User: The target is signal peptidase I from unclassified Euryarchaeota, possibly a single domain of it. Where does my 92-residue minibinder sit on it?

Target: MFPLARFRVVDDSMEPTLKPGDYVVVNRWAYRFRDPREGEVVLLRSPEGPRFLLKRVVNVVDREKVFVLGDNLERSRDSRHFGPVHRSAILGRVLLTAKP

Starting binder: MSSLEEIVKIKREYQGDPDMREVIRLSKGKNPPRVYRLQKEKPNLSPEERAKAVDKIILESIKLALKEQKGKSPKEFAEELAKQRGVKLENQ

Computed backbone of the complex, before any changes:
């Protein structure tokens, strides 16, 4: 598959970093050869339903459990709610944002 | 004031100081063992209850870091935390 994909931001959980209507470029191969690192913004499969989330990696434990938070803590549903996610839920790393 | 509200207030207080922003960022990730222990010891918390408990853990981590930073250069302390965590500073 082509490693770069564009996604439109739809919620406010990553404000002010990402705002609704922004576009992100996601590298879907970012984690084929290395682990997610603290500070990276990632696209992940939600553990709570069939949708994708954008969150920031806050910590990685045992190279398998990824603790993620939204930058907008008051408006984010994240690892505080659903616990750390397994690495396999991490679909790629956000590289760039573009404002419309 | 809830733990979440207090975290937000602290972040706003220091948002103009890049070195202190790094101190706060690095301290939020410092206590994964406590978060994992919470999940093991209290597996039946609702997501909302878990979030409140995790917010308390995060706030305590931030407060400890702020207390430890007193009397030290914010830049030097952020460098110390980054070294302890094996990560790079992002705003330097």
């Amino acid at each position: 598959m082509f490693p770069l994909a564009r996604f439109r931001v739809v919620d406010d959980s990553m404000e002010p970093t990402l705002k609704p209507g922004d576009y992100v470029v996601v590298n879907r191969w970012a984690y084929r050869f290395r682990d997610p690192r603290e500070g990276e913004v990632v696209l992940l499969r939600s553990p709570e339903g069939p949708r994708f989330l954008l969150k920031r990696v806050v910590n990685v434990v045992d190279r398998e459990k990824v603790f993620v938070l939204g930058d907008n803590l008051e408006r984010s549903r994240d690892s505080r709610h659903f616990g750390p996610v397994h690495r396999s839920a991490i679909l790629g790393r956000v590289l760039l944002t573009a404002k419309p | 004031m809830s733990s979440l509200e207090e975290i937000v207030k602290i972040k706003r207080e220091y948002q103009g100081d890049p070195d202190m922003r790094e101190v706060i960022r690095l301290s939020k990730g410092k206590n994964p063992p406590r978060v994992y222990r919470l999940q093991k010891e209290k597996p039946n918390l609702s997501p909302e209850e878990r979030a409140k408990a995790v917010d308390k853990i995060i706030l305590e981590s931030i407060k400890l870091a702020l207390k430890e930073q007193k009397g030290k250069s914010p830049k030097e302390f952020a460098e110390e935390l980054a070294k302890q965590r094996g990560v790079k500073l992002e705003n330097q």

Reply: The site spans strands bearing the target's N59, V61 and F67, a helical stretch with R80 and H81, and loops containing E38, L73 and E74. Binder helix 1 meets the target's L73 and E74, helix 2 covers the strands, helix 3 lies against R80 and H81, and helices 2 and 4 reach E38. All structures and effects discussed here are computed, not measured.

User: The starting design is the current lead. In the first trial, binder K11 grazes the target's D71 and L73, R25 forms a salt bridge with its E38, and Y36 rests on its V61 and P84. What's the verdict on K11F/R25K/Y36Q?

Reply: Unfavorable: predicted binding is far weaker. The variant has no reliable placement. Losing the tyrosine ring or shortening the reach to target E38 could matter, but the substitutions cannot be separated.

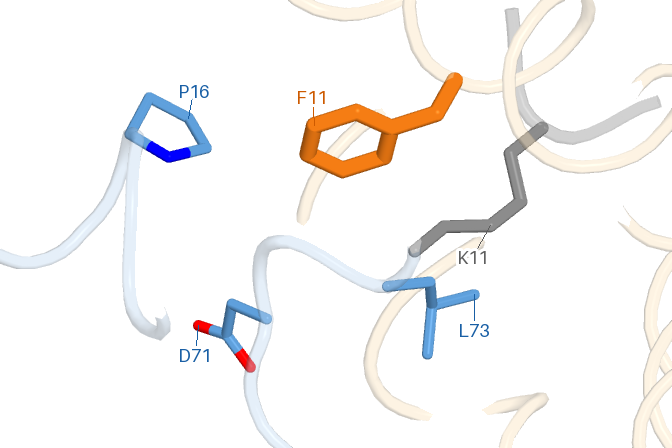
Binder K11F beside target P16, D71 and L73, with the old side chain gray, the new one orange and target residues blue. In every panel, a dashed line is a polar contact in that particular model; the text counts only contacts that most of the models share.

User: Binder N31, in helix 2, has no steady target contact. I'm deciding whether to order N31S. Does it bind better or worse?

Reply: Better; predicted binding improves, and this becomes the current lead. Serine makes no steady contact either, but neighboring binder P32 gains packing against target F67. The benefit may be indirect, through a local adjustment of the helix.

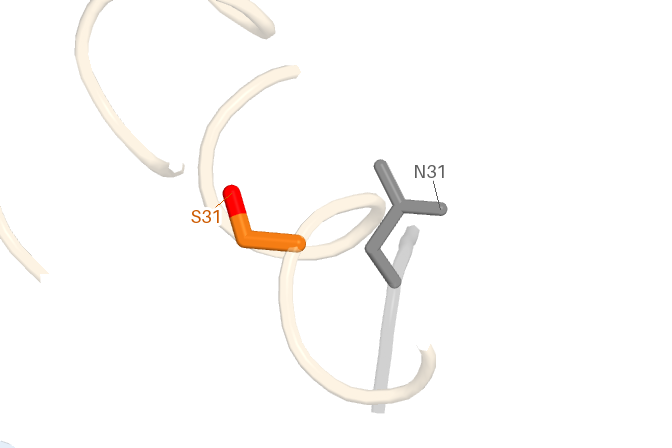
Binder N31S, with no target residue near enough to draw.

User: Binder V54, in helix 3, leans on target R80. Which way does binding move with V54H?

Reply: Downward: modelled binding deteriorates. Histidine still touches R80 and adds a hydrogen bond to its backbone. Accommodating a larger, more polar ring may cost more than that bond returns.

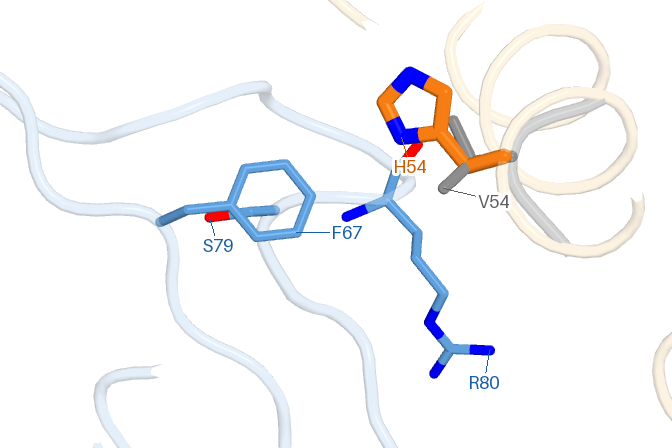
Binder V54H with target F67, S79 and R80.

User: Binder V8 touches target E74, P32 meets target N59 and F67, and loop residue V87 meets target E38. Is V8Y/P32F/V87I stronger than the current lead?

Reply: No, it is predicted to be much weaker, with no dependable bound arrangement. Every substitution enlarges a side chain already against the target, so crowding is plausible, though its source is unclear.

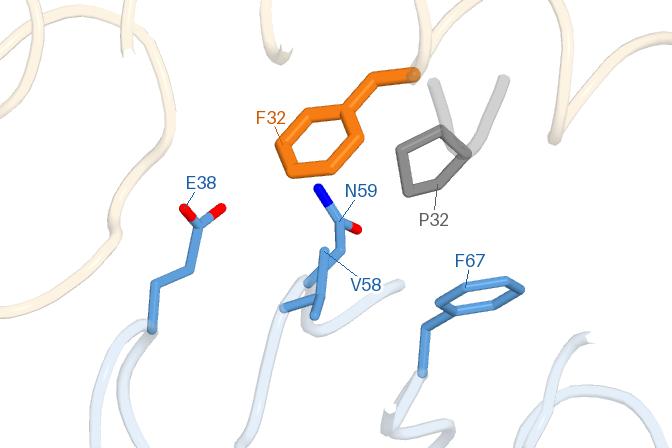
Binder P32F, overlaid on the earlier pose, with target E38, V58, N59 and F67.

User: Binder I7 brushes target L73, and K11 now hydrogen-bonds to the target's D71 backbone. Binder R50 touches target R80 and bonds to the H81 backbone. What is expected of I7S/K11A/R50M?

Reply: Probably greatly diminished binding. The placement is uncertain, but alanine and methionine side chains cannot donate the hydrogen bonds that lysine and arginine supply, which may loosen helices 1 and 3 together.

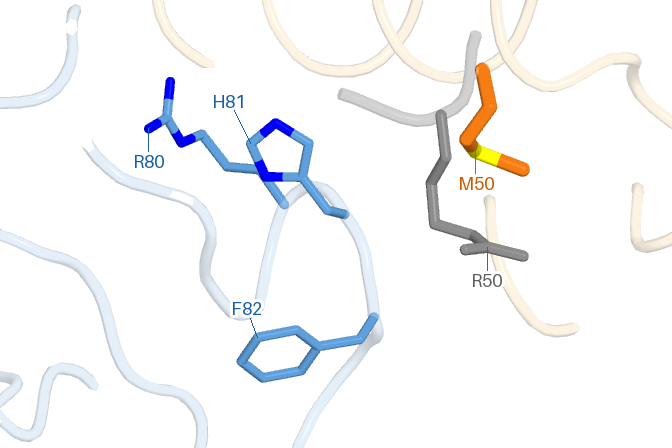
Binder R50M, overlaid on the earlier pose, with target R80, H81 and F82.

User: Binder V35, in helix 2, sits against target F67. True or false: V35F changes binding very little.

Reply: True, as predicted, so the current lead keeps valine. Phenylalanine meets the same F67 ring, suggesting that a larger hydrophobic group fits here without adding much.

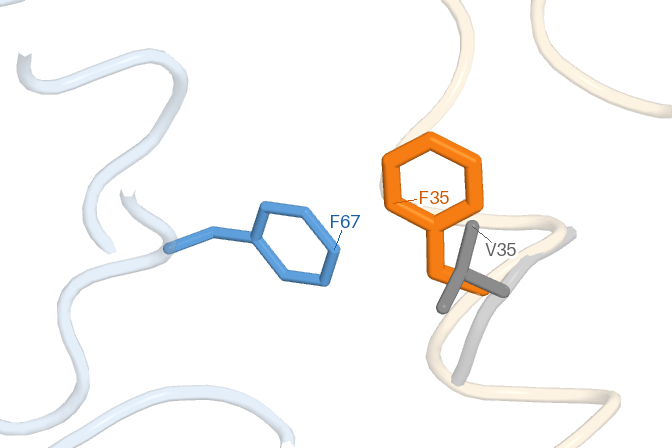
Binder V35F with target F67.

User: Binder P32 contacts target N59 and F67, P47 contacts target H81, and R50 engages target R80 and H81. What's the verdict on P32T/P47S/R50I?

Reply: Unfavorable: computed binding is much weaker, and no trustworthy complex emerges. Replacing the prolines may relax the backbone, while isoleucine lacks arginine's hydrogen-bonding group. Either could contribute.

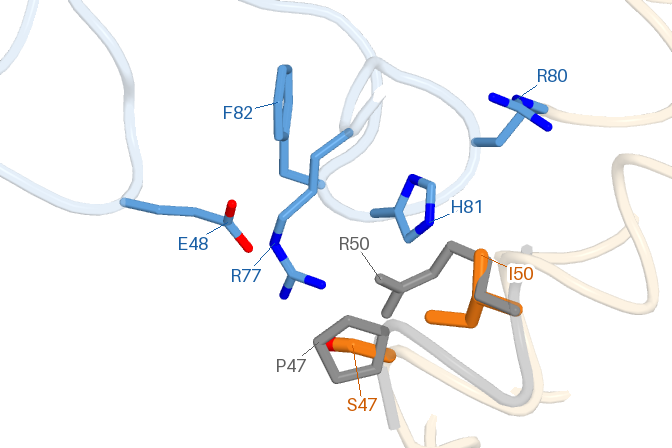
Binder P47S/R50I, overlaid on the earlier pose, with target E48, R77, R80, H81 and F82.

User: Binder L4 lies against target L73 and E74, K11 bonds to target D71, and G29 skims target V58 and N59. Would L4D/K11N/G29Y be a better or worse one to order?

Reply: Worse; predicted binding drops sharply, leaving the new contacts unresolved. Aspartate would put a negative charge near target E74, and tyrosine needs room that glycine does not, but neither explanation is isolated.

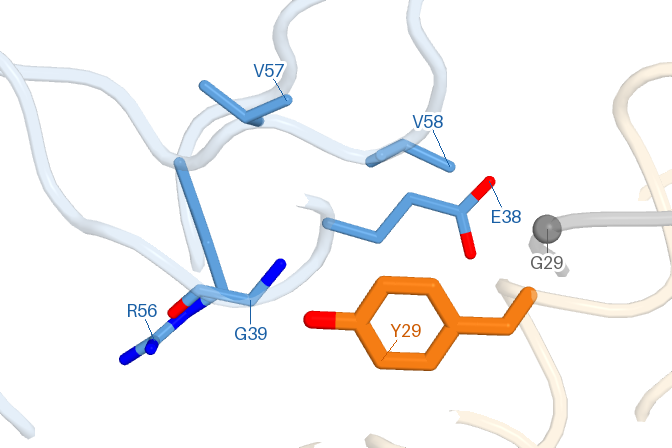
Binder G29Y with target E38, G39, R56, V57 and V58.

User: Binder L4 meets target L73 and E74, V35 meets target F67, and Y36 covers target V61, F67 and P84. Which direction does L4M/V35N/Y36E take binding?

Reply: Steeply downward in the prediction. The binder sits differently, and none of the new residues holds a steady contact. Polar asparagine and charged glutamate probably suit the hydrophobic patch around target F67 poorly, though L4M may also contribute.

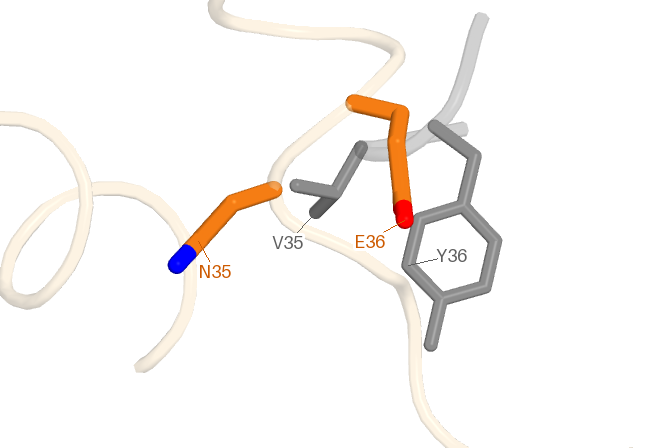
Binder V35N/Y36E, with the old binder overlaid on the new pose and no target residue near enough to draw.

User: Binder V8 touches target E74, G29 lightly meets target V58 and N59, and R50 holds target R80 and H81. Is V8R/G29N/R50W a stronger binder?

Reply: No, it is expected to be far weaker. Arginine might seem a natural partner for target E74, but there is no credible docking to support that pairing or to identify the harmful substitution.

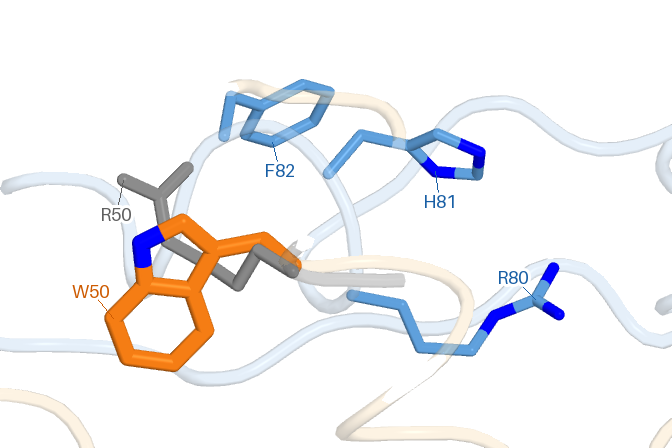
Binder R50W, overlaid on the earlier pose, with target R80, H81 and F82.

User: In helix 3, binder E48 forms a salt bridge with target R77, while R50 engages target R80 and the H81 backbone. What should I expect from E48A/R50W?

Reply: Probably much poorer binding, with no settled placement. Alanine removes the charge pairing, and a rigid tryptophan is unlikely to reproduce arginine's flexible reach. R50W again comes with another change, so its share is unknown.

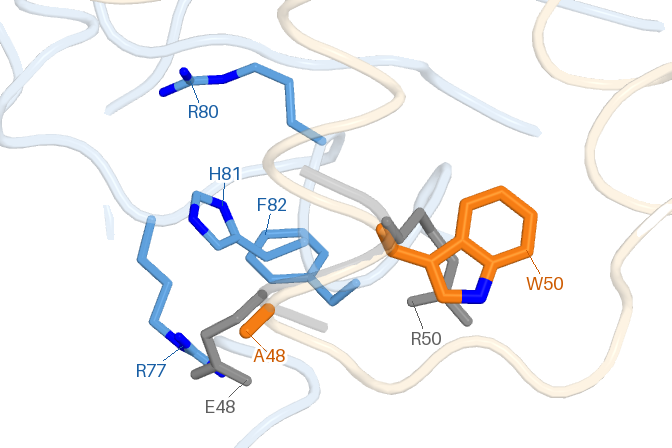
Binder E48A/R50W, overlaid on the earlier pose, with target R77, R80, H81 and F82.

User: Back to binder V54, which rests on target R80. True or false: V54Y makes little difference.

Reply: False; predicted binding deteriorates. Tyrosine reaches target F67 and S79 as well as R80, yet the wider contact does not help. Together with V54H, this suggests that the position prefers a compact side chain to a ring.

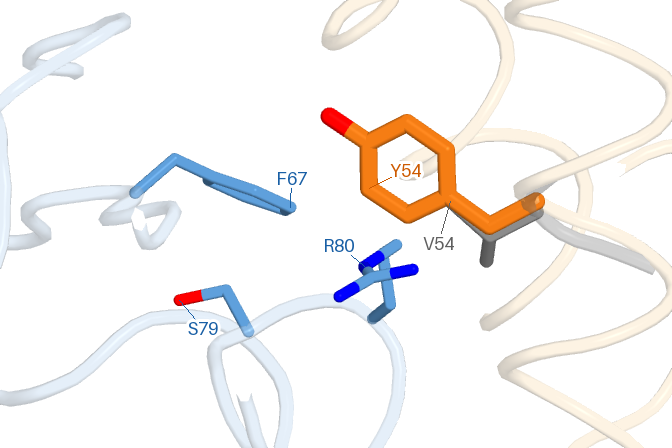
Binder V54Y with target F67, S79 and R80.

User: Binder L4 contacts target L73 and E74, V8 also touches that glutamate, and D55 forms a salt bridge with target R80. What's the verdict on L4V/V8R/D55P?

Reply: Unfavorable: modelled binding is far weaker, and the geometry is unreliable. Proline removes the charge facing R80 and may distort helix 3, although the helix 1 substitutions could matter too.

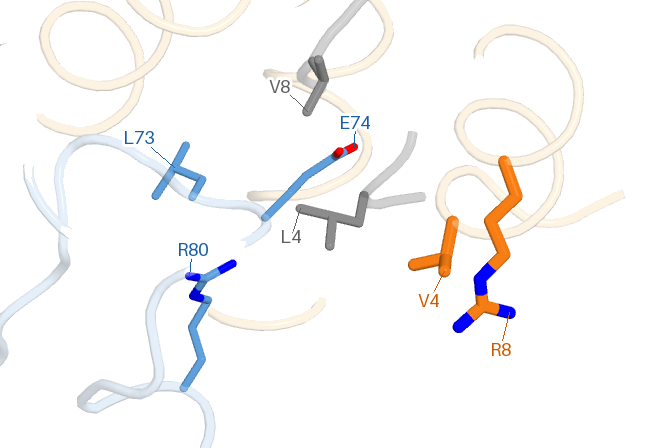
Binder L4V/V8R with target L73, E74 and R80.

User: Binder L4 sits by target L73 and E74, and I58 lies along target R80. If I order L4R/I58R, should it bind better or worse?

Reply: Worse; predicted binding falls a long way, with no clear bound position. Both hydrophobic side chains become charged, and an arginine at binder position 58 could repel target R80.

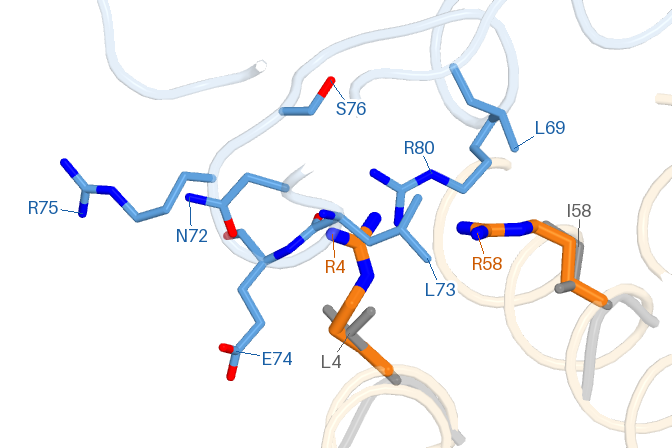
Binder L4R/I58R, overlaid on the earlier pose, with target residues including L69, L73, E74 and R80.

User: Binder S27, in helix 2, lacks a steady contact, while I58 touches target R80. Which way does S27A/I58L move binding?

Reply: Upward: computed binding improves, and both substitutions join N31S in the current lead. Leucine keeps the R80 contact, alanine has no steady partner, and binder E90 gains contact with target G39. Alanine may stabilize the helix or leucine may fit better; this trial cannot tell which.

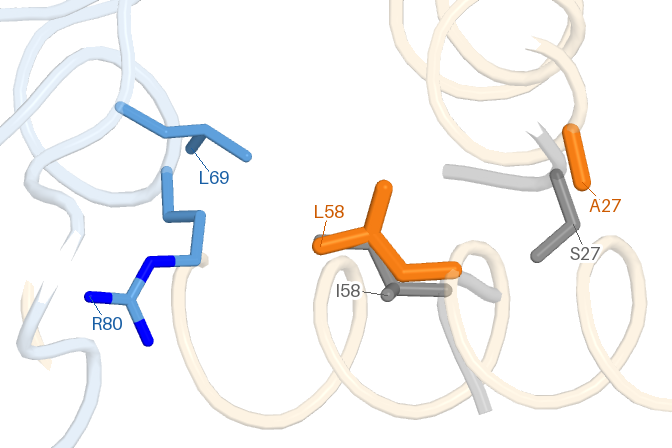
Binder S27A/I58L with target L69 and R80.

User: Binder R25 and R85 both form salt bridges with target E38, and the G29 backbone hydrogen-bonds to target N59. Is R25H/G29L/R85K stronger than the current lead?

Reply: No, far weaker by prediction. Histidine meets target R56, leucine meets target V58, and lysine scarcely reaches E38. Elsewhere, binder P32, L58 and E90 lose their contacts with target F67, R80 and G39, respectively. Losing the polar anchors, or adding bulk at position 29, may shift the wider interface.

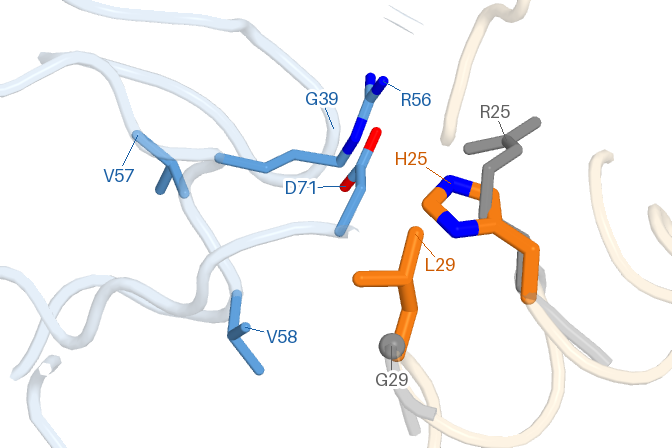
Binder R25H/G29L, with the old binder overlaid on the new pose, near target G39, R56, V57, V58 and D71.

User: Binder V35 touches target F67, and loop residue E90 touches target G39. What is the expected outcome of V35D/E90S?

Reply: Probably severely diminished binding, without a convincing complex. Burying aspartate against F67 would be costly, which fits the tolerance of hydrophobic V35F, but E90S may share responsibility.

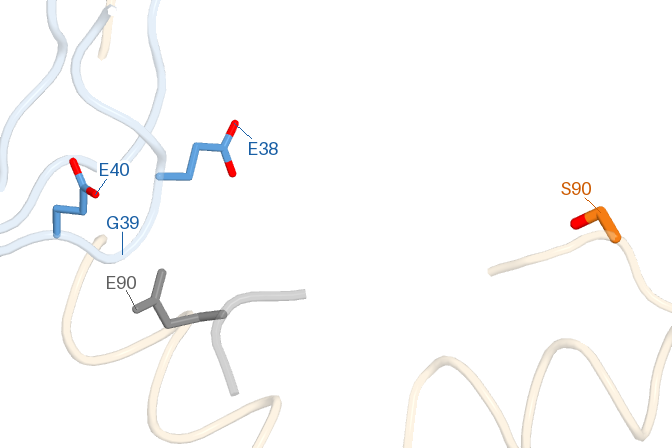
Binder E90S, overlaid on the earlier pose, with target E38, G39 and E40.

User: Binder K28 grazes target V58 and L69, P32 rests on target N59 and F67, and Q84 in helix 4 has no steady contact. True or false: K28M/P32G/Q84E changes binding very little.

Reply: False; predicted binding improves, and all three enter the current lead. Methionine still only grazes V58 and L69, glycine just brushes N59, and glutamate has no steady partner. Binder R50 regains packing against target R80. The local contacts do not explain the gain, though the binder may settle a little differently.

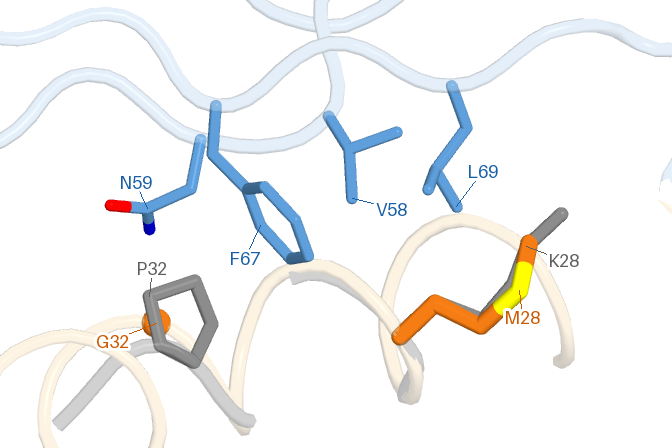
Binder K28M/P32G with target V58, N59, F67 and L69.

User: Binder G32 now only brushes target N59. What's the verdict on G32R?

Reply: Unfavorable: predicted binding is weaker, so glycine stays. Arginine lies against target N59 and V61, but the backbone hydrogen bond from binder G29 to N59 disappears. The long side chain may hinder the close approach of helix 2.

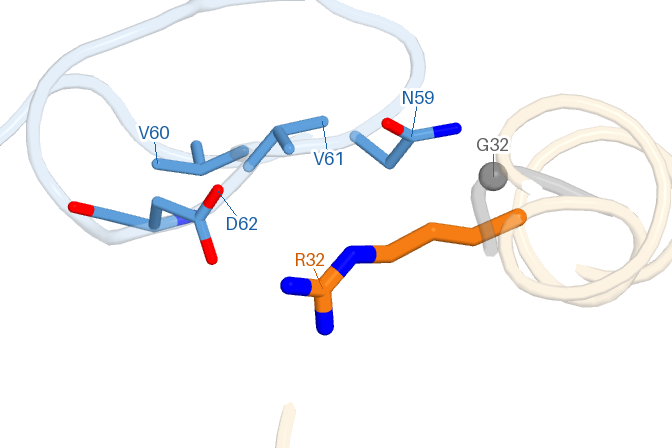
Binder G32R with target N59, V60, V61 and D62.

User: Which design is best overall?

Reply: The one carrying S27A/K28M/N31S/P32G/I58L/Q84E: MSSLEEIVKIKREYQGDPDMREVIRLAMGKSGPRVYRLQKEKPNLSPEERAKAVDKILLESIKLALKEQKGKSPKEFAEELAKERGVKLENQ

It is predicted to bind far better than the start, with a confidently modelled interface. Binder R25 now rests against target G39, and the starting salt bridges from binder R25 and E48 no longer appear. Binder K88 sits near target R37, a potentially unfavorable meeting of like charges.

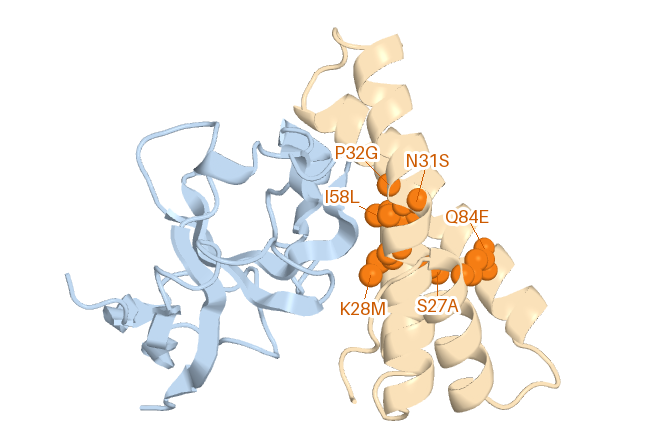
The final complex, with the target pale blue, the binder pale orange and side chains that differ from the start as orange spheres.

User: What does this target want from a binder?

Reply: The predictions favor a close fit around target R80 and H81. Binder D55 supplies the negative charge for R80, A51 makes a backbone hydrogen bond to it, and P47, R50, V54 and L58 provide the surrounding packing. Compact valine suits position 54, and an aliphatic side chain appears to suit 58.

Over the target's F67 and V61, they favor hydrophobic residues at binder positions 35 and 36, with valine or phenylalanine acceptable at 35. Glycines at 29 and 32 seem to let the backbone approach target N59. At the edges, nonpolar binder L4 and V8 cover the target's L73 and E74 loop, while positively charged K11 and R85 reach the target's D71 backbone and E38 side chain, respectively.

The predictions disfavor histidine or tyrosine at binder position 54 and arginine at 32, even though each adds contacts. Charging the hydrophobic positions, enlarging G29, or replacing K11, R50 or D55 also looks risky, though that evidence comes only from combined substitutions. The favored designs keep these anchors and adjust the residues beside them.